# Substitutions in a nanobody against a BrnT family toxin

The target is a BrnT family toxin from Desulfomonile tiedjei.

Target sequence: MRYVLQDAVFTWDANKAETNLREHSVSFEEACEVFFDPLYEMIEDDSVEGEQRWDFIGYSKANRALFVVGAEQEDDAWRIISARELEKKERLRYEEKDDT

Starting nanobody, numbered sequentially along the chain: QVQLQESGGGLVQAGGSLRLSCAASEHIFSTYDIGWFRQAPGKEREFVAAIKRPGGRKYYADSVKGRFTISRDNAKRTQYLQMSSLKPEDTAVYYCAAISVVVRTFEPANFLYWGQGTQVTVSS

Backbone model:
């Protein structure tokens, strides 16, 4: 699956996107919006050997605070691996850090 | 609060060298891609160079390729633009700016944070 949002290209496995929507109520299309939140955070994810993953935290246009796992691909595209809404404790911690 | 700050501009003779610095806040430096633009009087801002995260791939405008070198110093949260073989047409205000890591094009409208700029003047 290839998805373009503004000037960014995202890819994902269509079956994983379907499972993620069913299990987490987050579409990968919505997850892509996090990358355009001016205050998004990006954290190294070392959970899988042999592939550098990154955790992104930010808001979608629907004002949901999301946790999105992605990996950079060739041609500066980004693969969406999973996405979920932040848990309440995570959201409070993230919102506290972003208050300036 | 200042998120990006350029320094190192000045007057230099053609053929000379100059190094610009872009100091960034911790959030900008750790999260965004940082690039350089320049604007000559009466012209639109044009892309000069950028480092894309992760991976560290470097991109240069054709007009500066081979003459300019971009680099990062993570300890100082600073990105540098080393300019060599300077020409009068390199005269401009140079800006550093920050963009989301997912954006593939370096159009000025896509950049979220901008420095105030530093003047570079190359005399003949």
């Amino acid at each position: 699956m290839r998805y373009v949002l503004q000037d960014a290209v995202f890819t994902w496995d269509a079956n994983k996107a379907e499972t993620n929507l069913r299990e987490h109520s987050v579409s990968f299309e919505e997850a892509c919006e996090v990358f355009f939140d001016p205050l998004y955070e990006m954290i190294e994810d070392d959970s899988v050997e042999g592939e550098q993953r990154w955790d992104f935290i930010g808001y979608s246009k629907a004002n949901r605070a999301l946790f999105v796992v992605g990996a950079e691909q060739e041609d500066d595209a980004w693969r969406i691996i999973s996405a979920r809404e932040l848990e309440k404790k995570e959201r409070l911690r993230y919102e506290e850090k972003d208050d300036t | 609060q200042v998120q990006l700050q350029e320094s190192g501009g000045g007057l230099v003779q053609a053929g000379g060298s100059l190094r610009l610095s872009c100091a960034a806040s911790e959030h900008i430096f750790s999260t965004y891609d940082i690039g350089w633009f320049r604007q000559a009087p009466g012209k639109e801002r044009e892309f000069v160079a950028a480092i894309k995260r992760p991976g560290g791939r470097k991109y240069y405008a054709d007009s500066v390729k081979g003459r300019f070198t971009i680099s990062r110093d993570n300890a100082k949260r600073t990105q540098y633009l080393q300019m060599s073989s300077l020409k009068p047409e390199d005269t401009a205000v140079y800006y550093c700016a920050a963009i989301s890591v997912v954006v593939r094009t370096f159009e000025p409208a896509n950049f979220l944070y901008w420095g105030q700029g530093t003047q570079v003047t190359v005399s003949s």

Every structure and change in binding described here is a prediction, not a measurement.

1. Q: Binder Val103 lies in CDR3, its contacts unknown because the starting nanobody has no reliable pose. True or false: V103G strengthens predicted binding.
A: False; predicted binding gets weaker. The variant cannot be placed reliably either, so no contacts explain the drop. The starting nanobody remains the parent sequence, on which the next design is built.

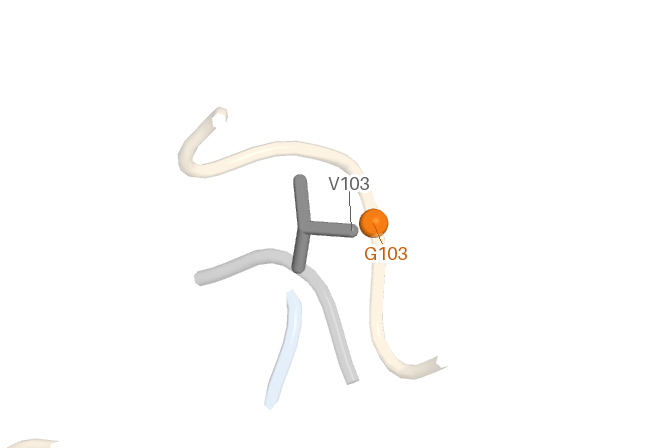
V103G, with the old binder laid onto the new pose, the old side chain gray and the new orange; target residues, blue in close-ups, are too distant to appear. Each close-up shows one of several predicted models, with close polar atoms joined by dashes; the discussion ignores those that don't recur across predictions.

2. Q: Binder Ser100 and Val102, also in CDR3, likewise have no known contacts. After S100Y+V102A, is the nanobody predicted to bind more or less avidly?
A: Far more avidly, it seems, and a credible pose emerges. Tyr100 rests against target Phe35, Phe36, Pro38 and Tyr40 and hydrogen-bonds to the Phe36 backbone, while Ala102 meets target Phe10 and Phe35. A ring and a small methyl group plausibly suit this aromatic surface, though this design cannot apportion the credit. Both substitutions enter the parent sequence.

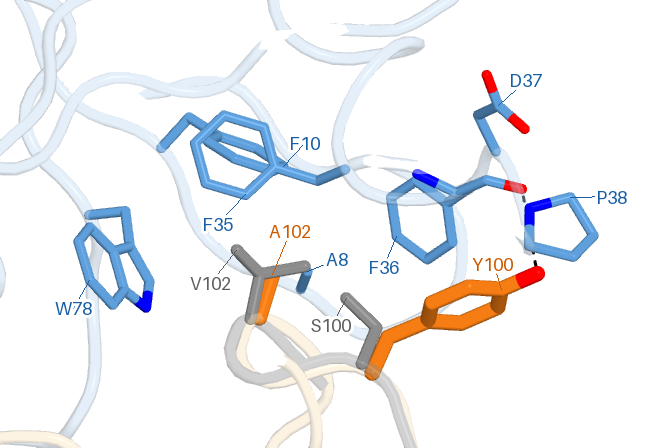
S100Y+V102A among target residues including Phe10, Phe35, Phe36 and Pro38.

3. Q: Binder Pro54 in CDR2 lies against target Trp54, Glu72 and Trp78. Would you call P54D a gain or a loss for predicted binding?
A: Seemingly a loss. Asp54 puts a negative charge near target Glu72, and binder Gly55 loses its backbone hydrogen bond to that residue. Repulsion and lost proline packing probably outweigh the gains, which include a salt bridge from binder Lys52 to target Glu72. Pro54 stays.

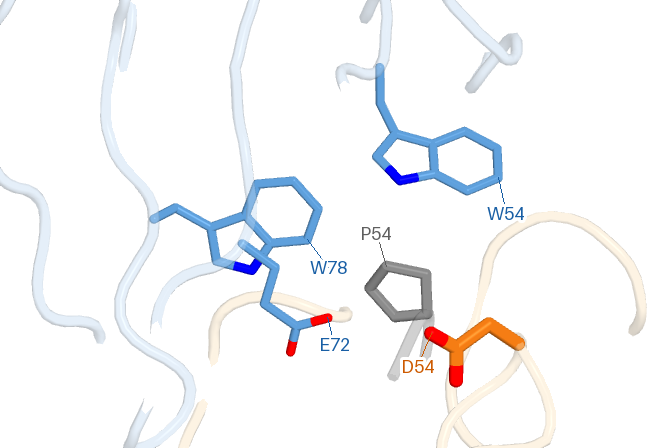
P54D beside target Trp54, Glu72 and Trp78.

4. Q: Binder His27 in CDR1 touches target Leu39 and hydrogen-bonds to the Tyr40 backbone, while Asn110 in CDR3 grazes target Asp7. Pick the word for the predicted binding of H27V+N110R: stronger or weaker?
A: Much weaker. Arg110 gains a salt bridge to target Asp7 and a hydrogen bond to the Gln6 backbone, but Val27 makes no lasting contact, and binder Thr31 loses its packing against target Glu41 and Met42. A loosened CDR1 may be responsible, though neither substitution is tested alone. Neither is kept.

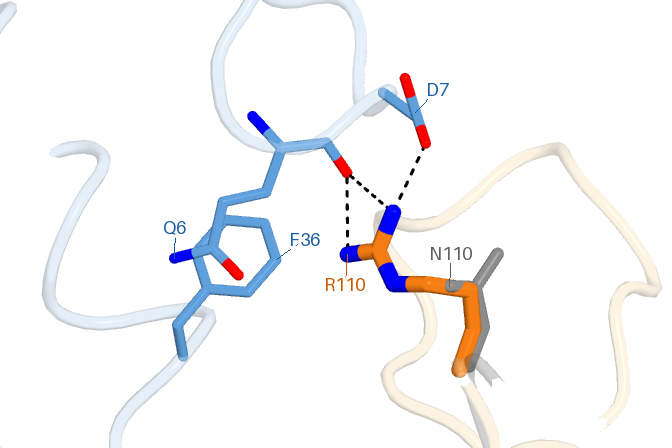
N110R with target Gln6, Asp7 and Phe36.

5. Q: Binder Ala102 nestles against target Phe10 and Phe35. Is A102M predicted to bind worse than the parent sequence?
A: Yes, far worse. No dependable pose remains, which suggests that methionine, although hydrophobic, is too long for the space beside these rings. Ala102 stays.

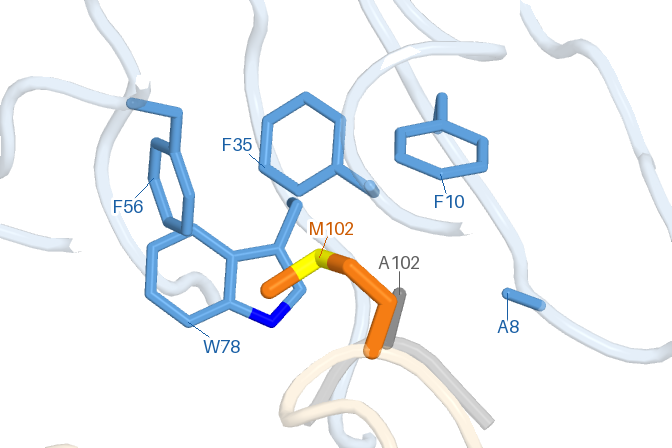
A102M with target Ala8, Phe10, Phe35, Phe56 and Trp78.

6. Q: Binder Ser30 in CDR1 only brushes target Met42, while Ala102 contacts target Phe10 and Phe35. True or false: S30T+A102T strengthens predicted binding.
A: False; predicted binding gets much weaker, and the pose becomes uncertain. A branched, polar threonine may fit poorly against the phenylalanines, but a contribution from S30T cannot be excluded. Both are discarded.

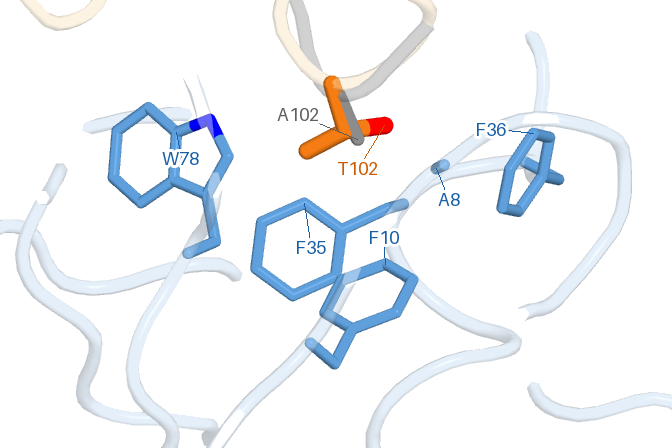
A102T laid onto the parent's pose, near target Ala8, Phe10, Phe35, Phe36 and Trp78.

7. Q: Binder Thr105 in CDR3 touches and hydrogen-bonds to target Asp7. After T105Y, is the nanobody expected to bind more or less avidly?
A: Far less avidly, it seems. Tyr105 still touches Asp7 but lacks the hydrogen bond. Binder Val101 gains a backbone hydrogen bond to target Trp78, yet CDR1 loses contacts with target Leu39, Tyr40 and Met42. The bulky ring may shift how the whole nanobody sits. Thr105 stays.

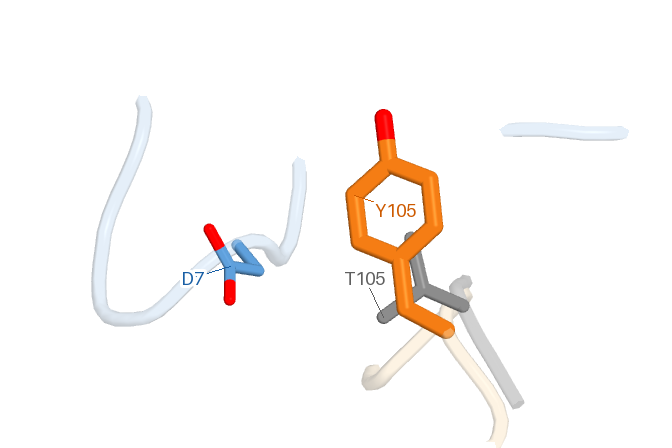
T105Y next to target Asp7.

8. Q: Binder Tyr59 in CDR2 hydrogen-bonds to target Asp76. Arg104 in CDR3 bonds to the backbones of target Asp7 and Asp75 and lies against Val9 and Asp76, close to the target's like-charged Arg2. In your view, is Y59H+R104E a predicted gain or loss?
A: Seemingly a large loss, leaving no trustworthy pose. Glutamate might suit target Arg2, but it probably repels the nearby aspartates, and histidine may not reach Asp76. The two effects cannot be separated, and the parent sequence stands.

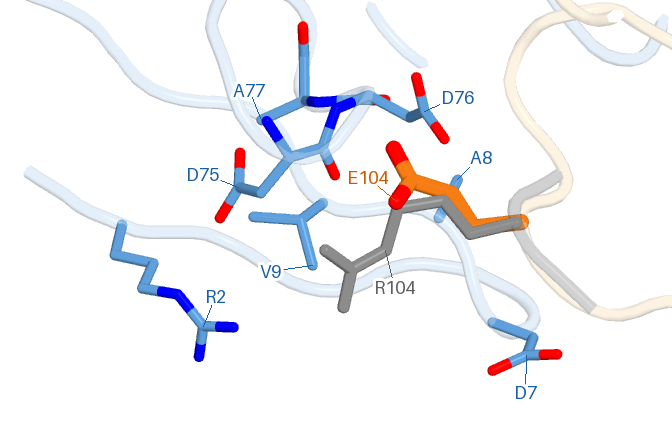
R104E laid onto the parent's pose, with target residues including Arg2, Asp7, Val9, Asp75 and Asp76.

9. Q: Binder Thr31 in CDR1 lies along target Tyr40, Glu41 and Met42, its backbone hydrogen-bonded to Tyr40. Which word fits the predicted binding of T31N: stronger or weaker?
A: Stronger. Asn31 keeps that bond and adds one to the target's Met42 backbone, probably because its amide reaches farther than threonine's hydroxyl. Binder Asn110 also gains a hydrogen bond to target Asp7, and binder His27 switches its backbone partner from target Tyr40 to Pro38. T31N joins the parent sequence.

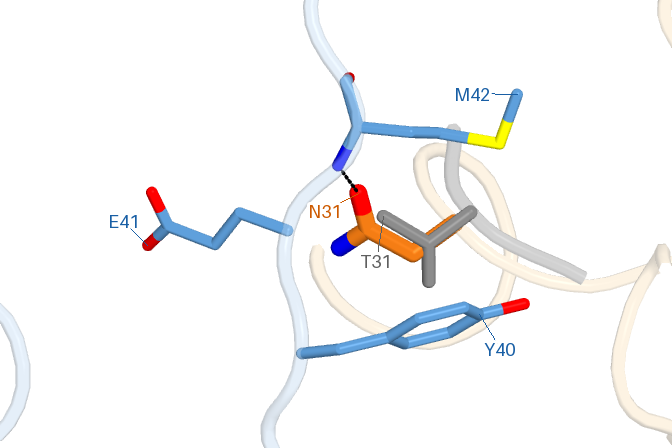
T31N alongside target Tyr40, Glu41 and Met42.

10. Q: Binder Ala102 still sits against target Phe10 and Phe35. Is A102V, which restores the starting residue, predicted to bind worse than the parent sequence?
A: Yes, worse. Valine touches both rings and also target Ala8, Phe36 and Trp78, but these extra contacts may reflect crowding. Together with the methionine result, this points to a site with little room beyond a methyl group. Ala102 stays.

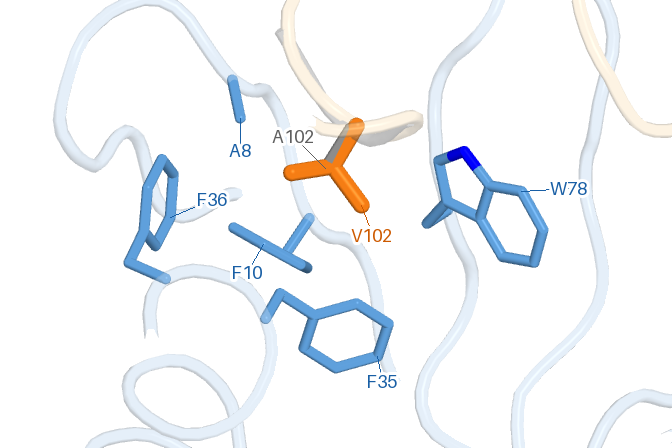
A102V among target Ala8, Phe10, Phe35, Phe36 and Trp78.

11. Q: Binder Tyr100 covers target Phe35 through Pro38 and Tyr40, and hydrogen-bonds to the Phe36 backbone. True or false: Y100R strengthens predicted binding.
A: False; predicted binding falls sharply. Arg100 keeps the hydrogen bond but packs against only Phe36 and Tyr40, and binder Arg104 and Asn110 lose hydrogen bonds to target Asp7. A flexible, charged chain seems a poor replacement for a ring on this largely nonpolar patch. Tyr100 stays.

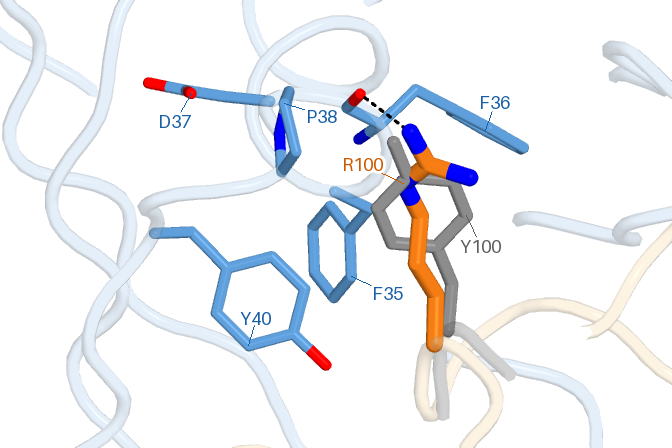
Y100R with target Phe35, Phe36, Asp37, Pro38 and Tyr40.

12. Q: Binder Tyr100 occupies that same patch, while binder Arg104 spans target Asp7, Val9, Asp75 and Asp76. After Y100S+R104S, is modelled binding more or less avid?
A: Far less avid, it seems, with no convincing pose. Serines are probably too short to cover either surface, although each one's share of the loss is unknown. Neither is carried forward.

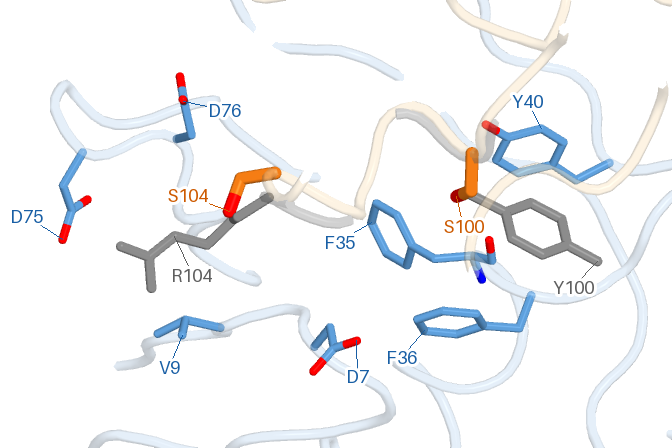
Y100S+R104S laid onto the parent's pose, with target residues including Asp7, Phe36, Tyr40 and Asp76.

13. Q: Binder Tyr100 has target Phe36, Pro38 and Tyr40 among its partners. Would you judge Y100K a gain or a loss for predicted binding?
A: Seemingly a large loss. The nanobody can no longer be placed with confidence. Like arginine, lysine offers length and charge without an aromatic ring, supporting the idea that the ring matters here. The parent sequence keeps Tyr100.

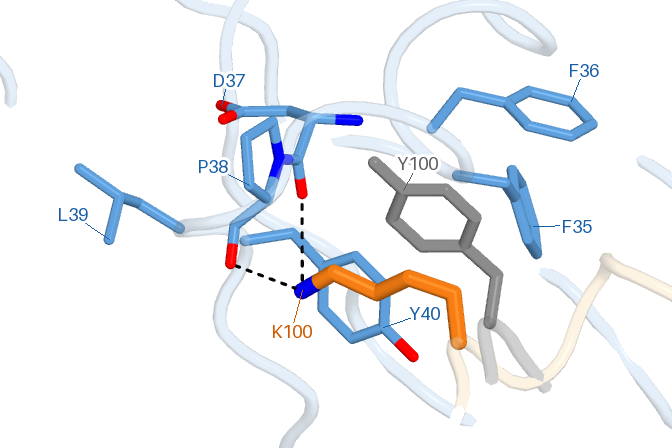
Y100K beside the target stretch from Phe35 to Tyr40.

14. Q: Binder Asp33 in CDR1 has no persistent contact with the target. Choose the word for the predicted binding of D33S: stronger or weaker?
A: Stronger. Ser33 has no persistent contact either, so direct contacts do not explain the gain. Binder Asn31 and Pro54 now pack against target Met42, while binder Tyr100 loses touch with target Asp37. Removing a negative charge facing an acidic target may help, or the loops may settle differently. D33S joins the parent sequence.

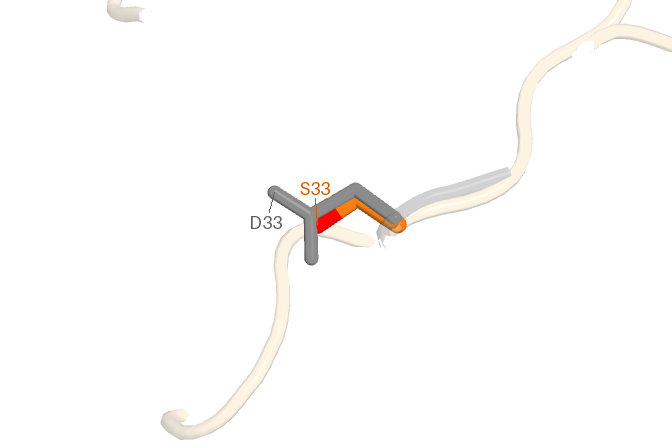
D33S, with no target residue near enough to be drawn.

15. Q: Binder Asn31 runs along target Tyr40, Glu41 and Met42, hydrogen-bonding to Tyr40 and the Met42 backbone. Is N31I predicted to bind worse than the parent sequence?
A: Yes, far worse. Ile31 keeps its backbone bond to Tyr40 and still touches Tyr40 and Met42, but loses the Met42 hydrogen bond and the Glu41 contact. Binder Leu112 also parts from target Pro38. Since threonine lacks the Met42 bond too, the amide is the likely advantage. Asn31 stays.

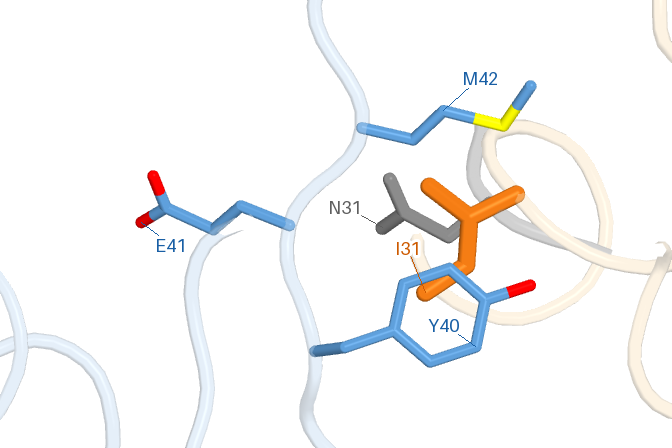
N31I alongside target Tyr40, Glu41 and Met42.

16. Q: Binder Lys52 in CDR2 forms a salt bridge with target Glu72. True or false: K52E strengthens predicted binding.
A: False; predicted binding gets far weaker, and no reliable pose is found. Reversing the charge probably turns attraction into repulsion. Lys52 stays.

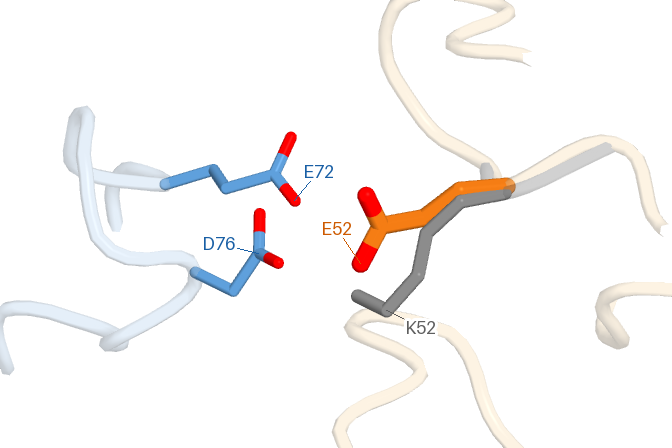
K52E laid onto the parent's pose, near target Glu72 and Asp76.

17. Q: Binder Tyr32 in CDR1 hydrogen-bonds to the backbone of target Pro38. After Y32V, is the nanobody predicted to bind more or less avidly?
A: Much less avidly, it seems, and its placement becomes uncertain. Valine has neither the reach nor the hydroxyl for that bond, which may explain the loss. Tyr32 stays.

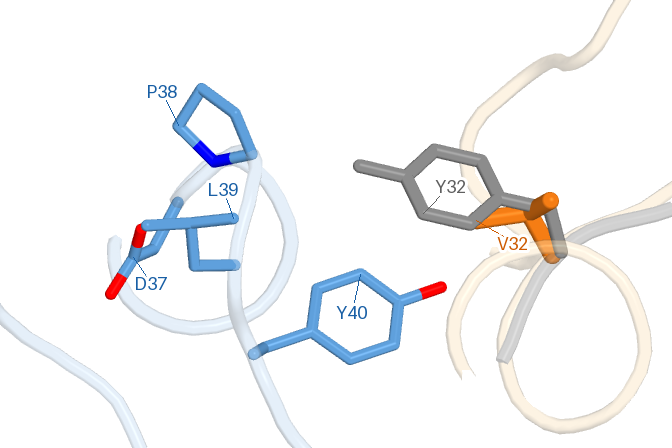
Y32V with target Asp37, Pro38, Leu39 and Tyr40.

The best design overall carries T31N+D33S+S100Y+V102A. It is predicted to bind far better than the starting nanobody, and its interface is modelled with confidence.

Final sequence: QVQLQESGGGLVQAGGSLRLSCAASEHIFSNYSIGWFRQAPGKEREFVAAIKRPGGRKYYADSVKGRFTISRDNAKRTQYLQMSSLKPEDTAVYYCAAIYVAVRTFEPANFLYWGQGTQVTVSS

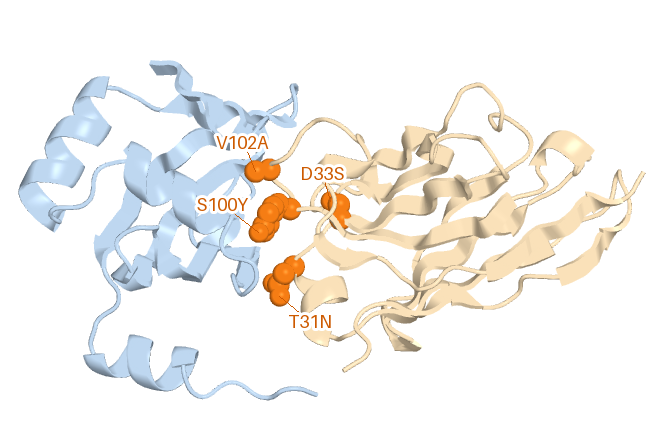
The whole final complex, with the target pale blue, the binder pale orange and the side chains of T31N+D33S+S100Y+V102A as orange spheres.

The predictions favor a CDR3 that matches the target's aromatic surface in both shape and chemistry. That means tyrosine at binder position 100, against target Phe36, Pro38 and Tyr40, and a small alanine at 102, against target Phe10 and Phe35. Binder Val101 and Val103 add nonpolar packing beside them.

Around this core, they favor side chains sized to make particular hydrogen bonds: binder Asn31 and Tyr32 to the target backbone at Met42 and Pro38, and binder Thr105 to target Asp7. The target's acidic Glu72 and Asp76 are met by binder Lys52, Arg57, Tyr59 and Arg104, of which only Lys52 is tested alone. At binder position 33, neutral serine is preferred to aspartate.

The predictions argue against acidic residues at binder positions 52 and 54, arginine or lysine at 100, extra bulk at 102 or 105, and aliphatic replacements at 31 or 32.